# Nanobody substitutions against a bacterial DNA repair methyltransferase

The target is a bacterial methylated-DNA--protein-cysteine methyltransferase, which repairs DNA by transferring a methyl group from a damaged base onto its own cysteine.

Target sequence: MNYYTIAPSPLGEMTLQANDEGILGIWFTTQTTRPDDLGQEDANHPVLGLALTQLNEYFSGKRTQFDLPIAAKGTAFQMQVWQALTTIPYGETWSYQELANTIGNPKAVRAVGLANGKNPVSIVVPCHRVIGKNGKLTGYAGGIERKQWLLERESNQGR

Starting nanobody sequence: QVQLQESGGGLVQPGGSLRLSCAASGFPFNYFRMSWVRQAPGEGREWVSDIAGLRGKTYYADSVKGRFTIARDNVKNTLYLLMDSLKSDDTAVYYCARSPFAFFGQGGYAYWGQGTQVTVSS

Modelled complex:
């Protein structure tokens, strides 16, 4: 059974979805990876409540790491990429090549970029921390402006 | 900081029993799926058992099903593995792990304990 809630943030409205195993997704209103069927609205679901608490702490500058159960599903390759993303430290960025190297598949840079863009769990799985060569901000499902905001925020506070 | 500390390992004869414990701190333990994973000498890590956070549903590898019981105490933030009918093949270092993503622990565990040695020999 899937549950969802909608909550505000400094970057606009967020839709959070969970089941009893963990978070399935966190999406901004402009993202296309959000499913049409979100399940039952339940702002009191324990996993959603935990996620909102930690996101509020993150936005207020009090949290740099998330401790949330994540139950997001994808192909085995996608999940490898998403798990590797969670190891990118707050305030740091990786290239797509570094991400490919980390999962042990250094020739898979294009596939890694596609999987990064399919990340269903915004912020908590930090796909915004992956940038193109020469520091260019390319490809973020939540929009380049949100990616820039997140990176600038994390750079200024991780010192 | 996430901390996991295993205990309760030891030397036991075939057919014997042991009870492993894992003290958890630094995270909201009751929300997380927890795992036991073992590593025999010279081998890769093998998933043993999972227990879900919210509903406590349990899962077992075929090699231990019917002999091992995973349990958790969400008040004491402690994970358990009750091992009965031990065989020499169960000799391994046993790790407590938190899994943020996968039901199975293939390459996904970010947080491990130090491990506790279980030795089954006559």
């Amino acid at each position: 059974m899937n549950y969802y809630t909608i909550a505000p943030s400094p970057l606009g409205e967020m839709t959070l979805q969970a089941n009893d195993e963990g978070i399935l997704g966190i999406w901004f209103t402009t993202q296309t990876t959000r499913p049409d069927d979100l399940g039952q609205e339940d702002a009191n679901h324990p996993v959603l409540g935990l996620a909102l608490t930690q996101l509020n702490e993150y936005f207020s500058g009090k949290r740099t790491q998330f401790d949330l159960p994540i139950a997001a599903k994808g192909t085995a390759f996608q999940m490898q990429v998403w798990q590797a993303l969670t190891t990118i430290p707050y305030g740091e960025t990786w290239s797509y090549q570094e991400l490919a190297n980390t999962i042990g598949n250094p020739k898979a840079v294009r596939a890694v970029g596609l999987a990064n863009g399919k990340n269903p769990v915004s912020i908590v799985v930090p796909c915004h921390r992956v940038i193109g060569k020469n520091g260019k901000l390319t490809g973020y499902a939540g929009g380049i402006e949100r990616k820039q905001w997140l990176l600038e925020r994390e750079s200024n506070q991780g010192r | 900081q996430v901390q996991l500390q295993e205990s309760g390992g030891g030397l036991v004869q075939p057919g014997g029993s042991l009870r492993l414990s894992c003290a958890a701190s630094g995270f909201p333990f009751n929300y997380f799926r927890m795992s036991w994973v073992r590593q025999a000498p010279g081998e890769g890590r093998e998933w043993v058992s999972d227990i879900a956070g919210l509903r406590g549903k349990t899962y077992y590898a075929d090699s231990v099903k019917g002999r091992f019981t995973i349990a958790r105490d969400n008040v004491k933030n402690t994970l358990y593995l009750l091992m009965d009918s031990l065989k020499s093949d169960d000799t391994a270092v046993y790790y407590c792990a938190r899994s943020p993503f996968a039901f199975f622990g293939q390459g996904g565990y970010a947080y491990w304990g130090q491990g506790t040695q279980v030795t089954v020999s006559s």

The site includes a target loop from Phe66 to Lys73, the acidic pair Asp20 and Glu21, and two helical patches: Pro46, Val47 and Leu50, and Met79, Trp82, Gln83 and Thr86. Numbering is sequential along each chain, without an antibody scheme.

All structures and binding effects here are computed, not measured. Each variant is built from and compared with the template, the best design so far.

## Phenylalanine 32 to proline, glutamine 106 to glycine

The binder's Phe32, in CDR1, rests on target Asp67, Leu68 and Pro69; its Gln106, in CDR3, has no lasting contact. Is this variant worth synthesizing for tighter binding?

Result: No, predicted binding is far worse. No reliable pose emerges, possibly because proline removes the aromatic ring and constrains CDR1.

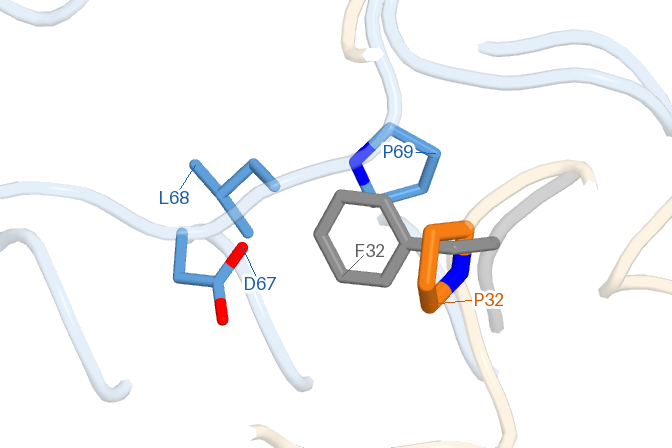
Phenylalanine 32 to proline, old side chain gray and new orange, with target Asp67, Leu68 and Pro69 in blue. Each close-up shows one of several predicted models, with close polar atoms joined by dashes; the text counts only contacts that most of the models share.

## Tyrosine 31 to arginine, glycine 108 to tyrosine

CDR1's Tyr31 covers target Pro46, Leu50 and Pro69, while CDR3's Gly108 grazes target Gln83. Do these substitutions strengthen or weaken the complex?

Result: They greatly weaken the predicted complex. The binder cannot be placed with confidence; a charge may suit the nonpolar patch poorly, or the added ring may crowd CDR3.

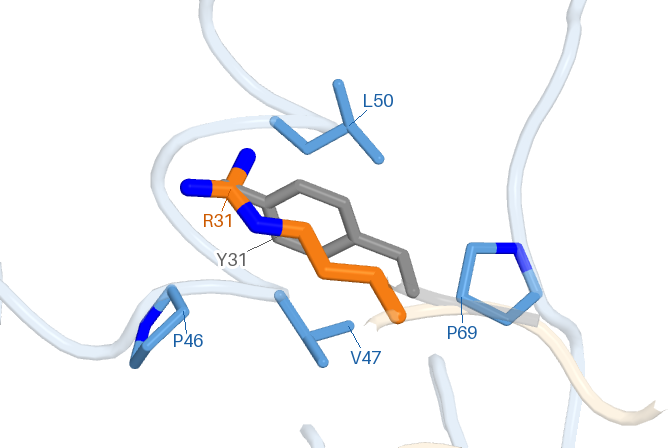
Tyrosine 31 to arginine, with target Pro46, Val47, Leu50 and Pro69.

## Tyrosine 31 to valine, alanine 52 to isoleucine

Binder Tyr31 lies on that same patch, and CDR2's Ala52 just reaches target Glu21. Does this pair reduce affinity?

Result: No, it raises predicted affinity, and both substitutions enter the template. Val31 meets target Pro46, Val47 and Pro69, and Ile52 leans on Glu21. The pose shifts, breaking binder Arg33's salt bridge to Glu21, but a closer fit of the branched side chains may outweigh that loss.

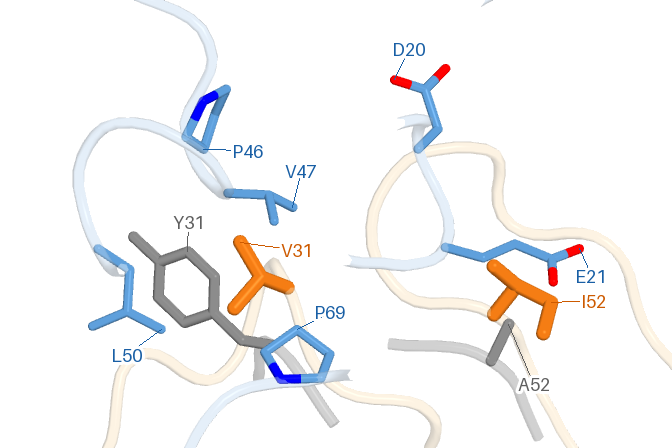
Tyrosine 31 to valine and alanine 52 to isoleucine, with target Glu21, Pro46, Val47 and Pro69.

## Proline 28 to lysine, phenylalanine 32 to tryptophan, arginine 98 to lysine

Binder Pro28 and Phe32 now both touch target Leu50, Phe32 still spans Asp67 to Pro69, and CDR3's Arg98 forms a salt bridge with Asp67. Is this variant worth making?

Result: No, it is expected to bind far worse. The replacements keep these contacts except that between position 32 and target Leu50, so contacts hardly explain the large drop.

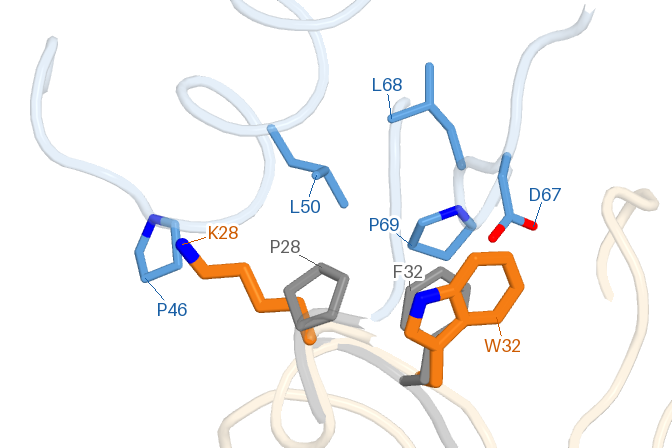
Phenylalanine 32 to tryptophan and proline 28 to lysine, with target Leu50, Asp67, Leu68 and Pro69.

## Phenylalanine 32 to methionine

The binder's Phe32 ring links target Leu50 with Asp67, Leu68 and Pro69. Does methionine strengthen or weaken the complex?

Result: It weakens the modelled complex. Met32 keeps only target Leu68 and Pro69, suggesting that a flexible chain fills this space less well than a phenyl ring.

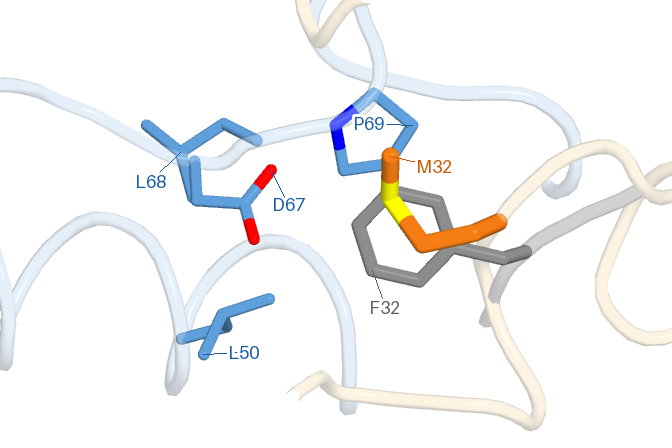
Phenylalanine 32 to methionine, with target Leu50, Asp67, Leu68 and Pro69.

## Proline 28 to leucine, phenylalanine 101 to leucine, phenylalanine 103 to valine

Binder Pro28 touches target Leu50. In CDR3, Phe101 contacts target Phe66, Asp67, Ile70, Thr86 and Val124, and Phe103 contacts target Ile70, Met79, Trp82, Gln83 and Val125. Do these substitutions reduce affinity?

Result: Yes, computed affinity falls. Leu28 retains its contact, but Leu101 keeps only target Asp67, and Val103 merely brushes Ile70 and Gln83. The smaller CDR3 side chains probably leave hydrophobic surface uncovered.

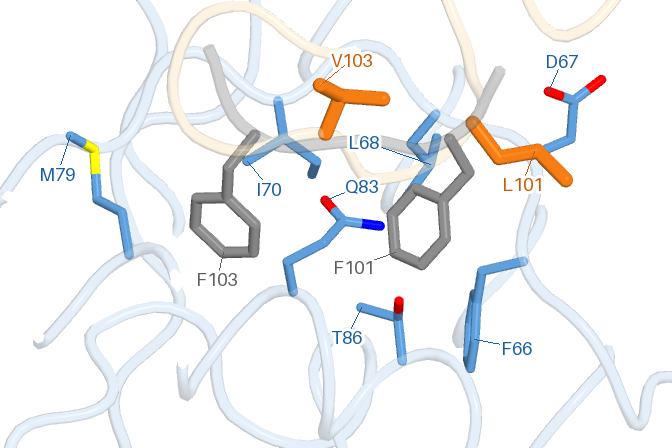
Phenylalanine 101 to leucine and phenylalanine 103 to valine, with target Phe66, Ile70, Met79 and Gln83.

## Valine 31 to methionine, leucine 54 to phenylalanine, phenylalanine 103 to leucine

Binder Val31 sits on target Pro46, Val47 and Pro69, CDR2's Leu54 on Asp20 and Pro46, and CDR3's Phe103 on the Trp82 patch. Is this variant worth synthesizing?

Result: No, predicted binding is much poorer. In a shifted pose, Met31 trades target Pro69 for Leu50, Phe54 adds His45, and Leu103 reaches only Lys73 and Met79. Lost packing at 103 is one plausible cause.

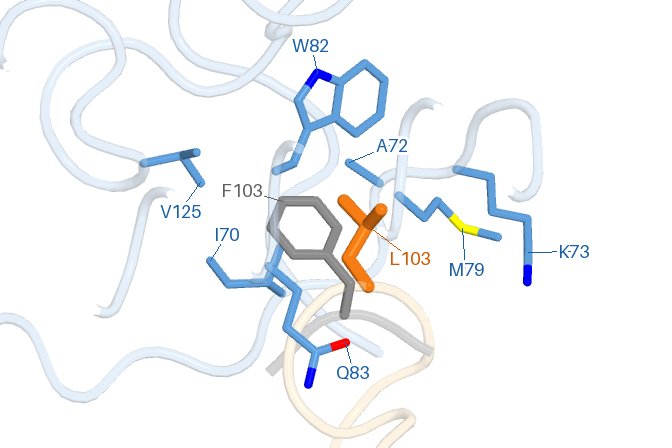
Phenylalanine 103 to leucine, with target Ile70, Lys73, Met79 and Trp82.

## Isoleucine 52 to glutamate, arginine 55 to tyrosine

In CDR2, Ile52 touches target Glu21 and Arg55 forms a salt bridge with target Asp20. Does this pair strengthen or weaken the complex?

Result: It sharply weakens the predicted complex. Glu52 sits close to target Glu21, and Tyr55 touches Asp20 without a salt bridge. Repulsion and the lost positive charge probably both matter.

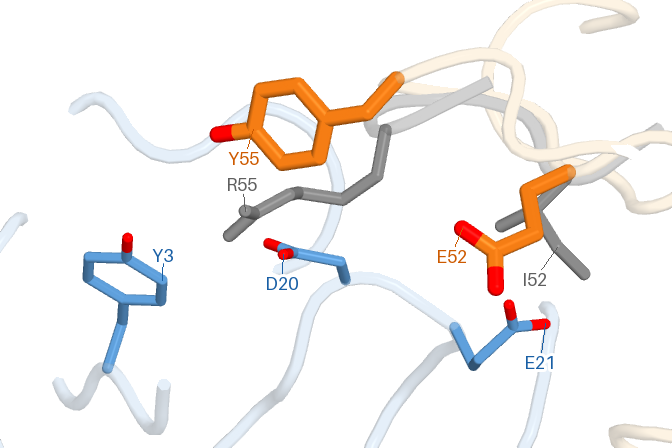
Arginine 55 to tyrosine and isoleucine 52 to glutamate, with target Tyr3, Asp20 and Glu21.

## Valine 31 to glutamate, alanine 102 to glutamine

Binder Val31 contacts target Pro46, Val47 and Pro69; CDR3's Ala102 skims target Ile70 and Gln83. Do these substitutions reduce affinity?

Result: Yes, predicted affinity drops steeply. No dependable pose is found, perhaps because burying glutamate against nonpolar residues is costly.

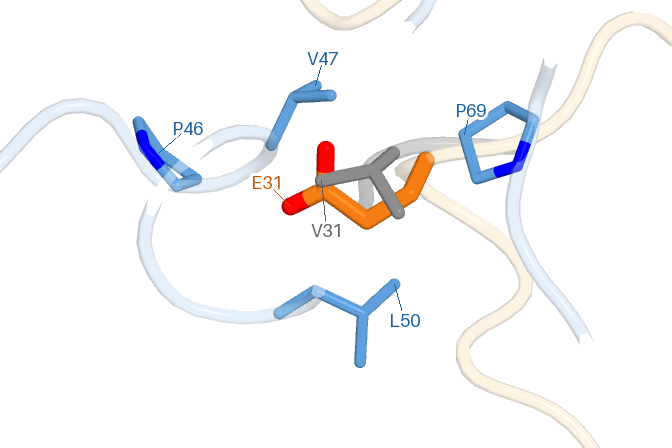
Valine 31 to glutamate, with target Pro46, Val47, Leu50 and Pro69.

## Isoleucine 52 to leucine, phenylalanine 103 to arginine

Binder Ile52 meets target Glu21, while Phe103 covers the target's Trp82 patch, its backbone hydrogen-bonded to Gln83. Is this variant worth making for tighter binding?

Result: No, it is expected to bind worse. Leu52 preserves its contact, but Arg103 finds no steady partner, making it the likelier cause.

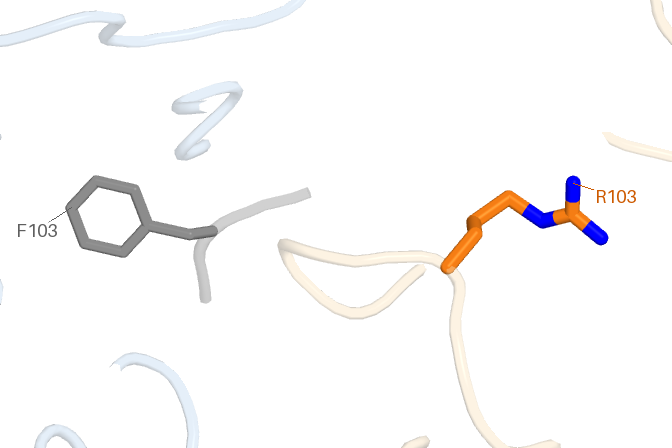
Phenylalanine 103 to arginine, with the old binder laid onto the new pose.

## Phenylalanine 32 to leucine, alanine 102 to valine

Binder Phe32 lies across target Leu50 and Asp67 to Pro69, and Ala102 lightly touches target Ile70 and Gln83. Does this pair strengthen or weaken the complex?

Result: It greatly weakens the computed complex, and the pose becomes uncertain. Leucine may mimic the flat ring poorly, or valine may crowd the target loop.

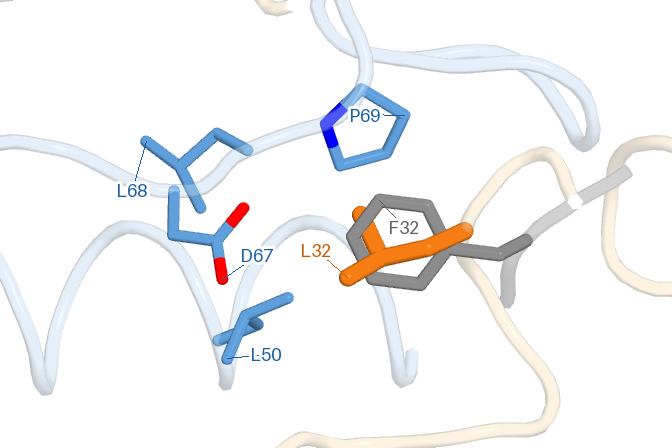
Phenylalanine 32 to leucine, with target Leu50, Asp67, Leu68 and Pro69.

## Phenylalanine 32 to isoleucine, leucine 54 to threonine, phenylalanine 103 to valine

The binder holds target Leu50 and Asp67 to Pro69 with its Phe32, Asp20 and Pro46 with its Leu54, and the Trp82 patch with its Phe103. Does this trio reduce affinity?

Result: Yes, modelled affinity is far lower. Ile32 retains only target Pro69, Thr54 only Pro46, and Val103 scarcely reaches Ile70 and Gln83. The packing losses probably add up.

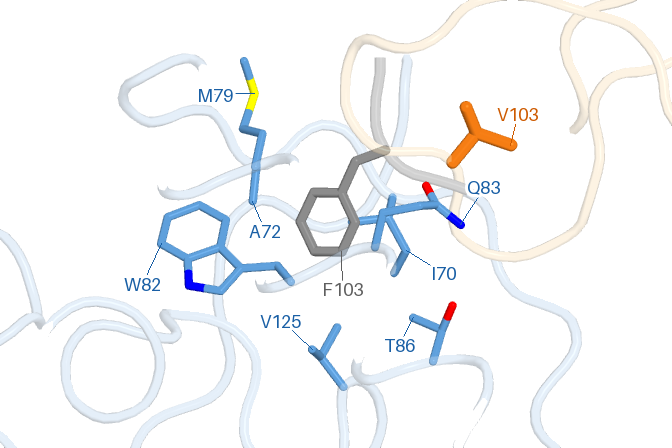
Phenylalanine 103 to valine, with target Ile70, Met79, Trp82 and Gln83.

## Alanine 110 to aspartate

CDR3's Ala110 has no persistent contact with the target. Is this variant worth synthesizing?

Result: Yes, predicted binding improves, and it becomes the template. Asp110 has no steady contact either, so the effect seems indirect. The pose shifts, with binder Leu54 and Pro100 gaining backbone hydrogen bonds to target Asp20 and Ile70, respectively.

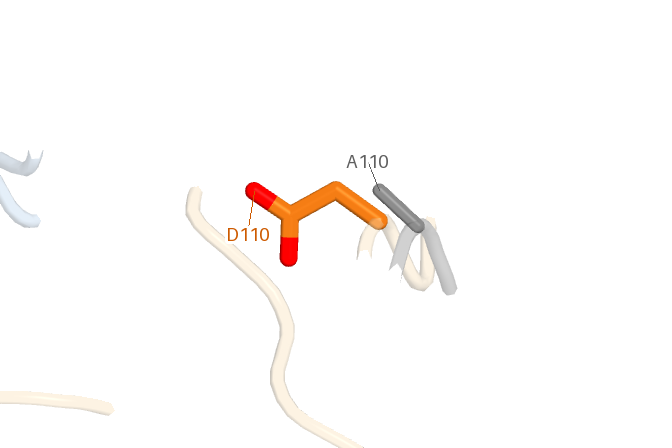
Alanine 110 to aspartate, with the old binder laid onto the new pose.

## Leucine 54 to phenylalanine, phenylalanine 101 to asparagine, phenylalanine 104 to valine

Binder Leu54 contacts target Asp20 and Pro46. CDR3's Phe101 now covers target Ile70, Met79, Trp82, Gln83 and Thr86, and its Phe104 meets target Met79, Gln80 and Gln83. Do these substitutions strengthen or weaken the complex?

Result: They weaken the predicted complex. Phe54 trades target Asp20 for His45, Asn101 touches Ile70 and hydrogen-bonds to Gln83, and Val104 keeps only Gln83. The new bond apparently cannot offset the losses.

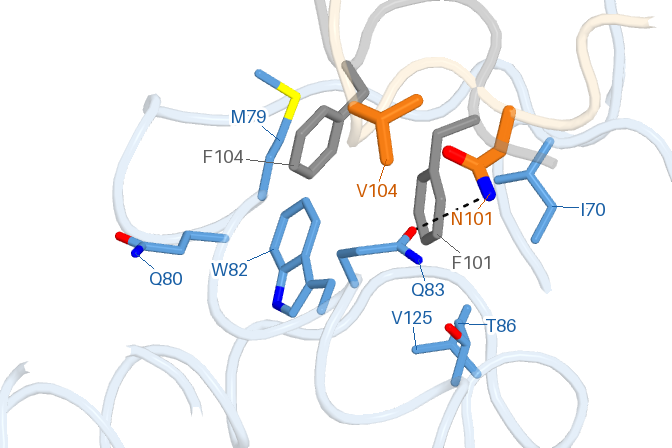
Phenylalanine 101 to asparagine and phenylalanine 104 to valine, with target Ile70, Met79, Trp82 and Gln83.

## Proline 28 to threonine, proline 100 to glutamine, phenylalanine 104 to proline

Binder Pro28 touches target Leu50, Pro100 shares a backbone hydrogen bond with target Ile70, and Phe104 rests on target Met79, Gln80 and Gln83. Does this trio reduce affinity?

Result: No, it raises predicted affinity, and all three are kept. Gln100 retains the backbone bond and adds hydrogen bonds to the backbone of target Phe66 and Leu68. Thr28 only grazes Leu50 and Pro104 has no lasting contact. The new bonds may explain the gain, though no variant isolates them.

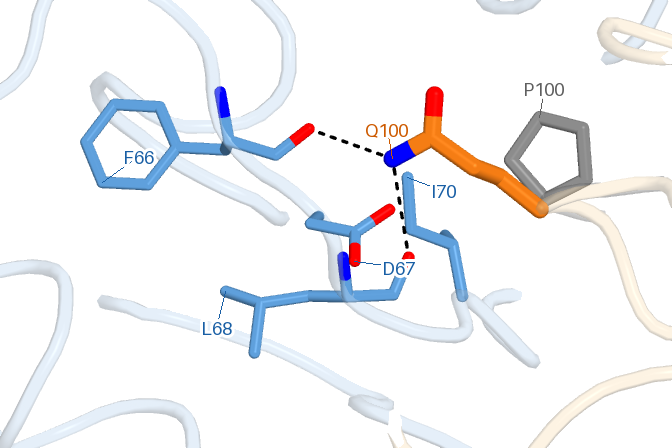
Proline 100 to glutamine, with target Phe66, Asp67, Leu68 and Ile70.

## What does this target want from a binder?

The best design carries Thr28, Val31, Ile52, Gln100, Pro104 and Asp110. It has a confidently modelled interface and is predicted to bind far better than the start.

Final sequence: QVQLQESGGGLVQPGGSLRLSCAASGFTFNVFRMSWVRQAPGEGREWVSDIIGLRGKTYYADSVKGRFTIARDNVKNTLYLLMDSLKSDDTAVYYCARSQFAFPGQGGYDYWGQGTQVTVSS

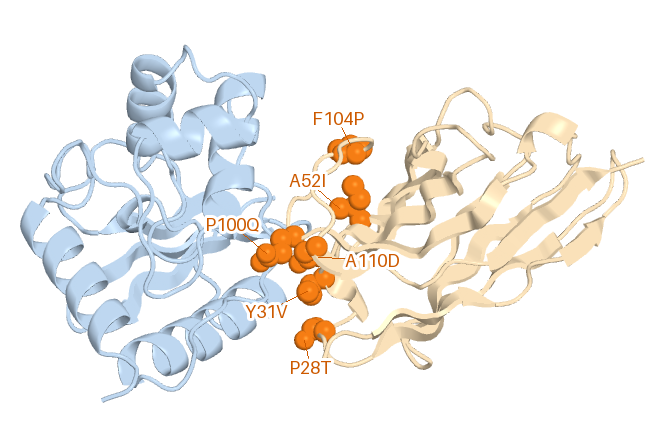
The final complex, target pale blue and binder pale orange, with side chains that differ from the start as orange spheres.

The predictions favor phenylalanine at binder position 32, against target Asp67 to Pro69, and at 101 and 103, around target Ile70 and the helix bearing Met79 and Trp82. They favor branched nonpolar residues nearby: binder Val31, Ile52 and Leu54. Binder Arg55 and Arg98 pair with target Asp20 and Asp67, Gln100 hydrogen-bonds to the target loop's backbone, and Asp110 seems to help indirectly.

They disfavor charge at binder positions 31 and 103, an acid facing target Glu21, smaller side chains at 101 and 103, and every replacement tried at 32. Only methionine at 32 and aspartate at 110 are tested alone, so the other preferences are inferred from combined substitutions.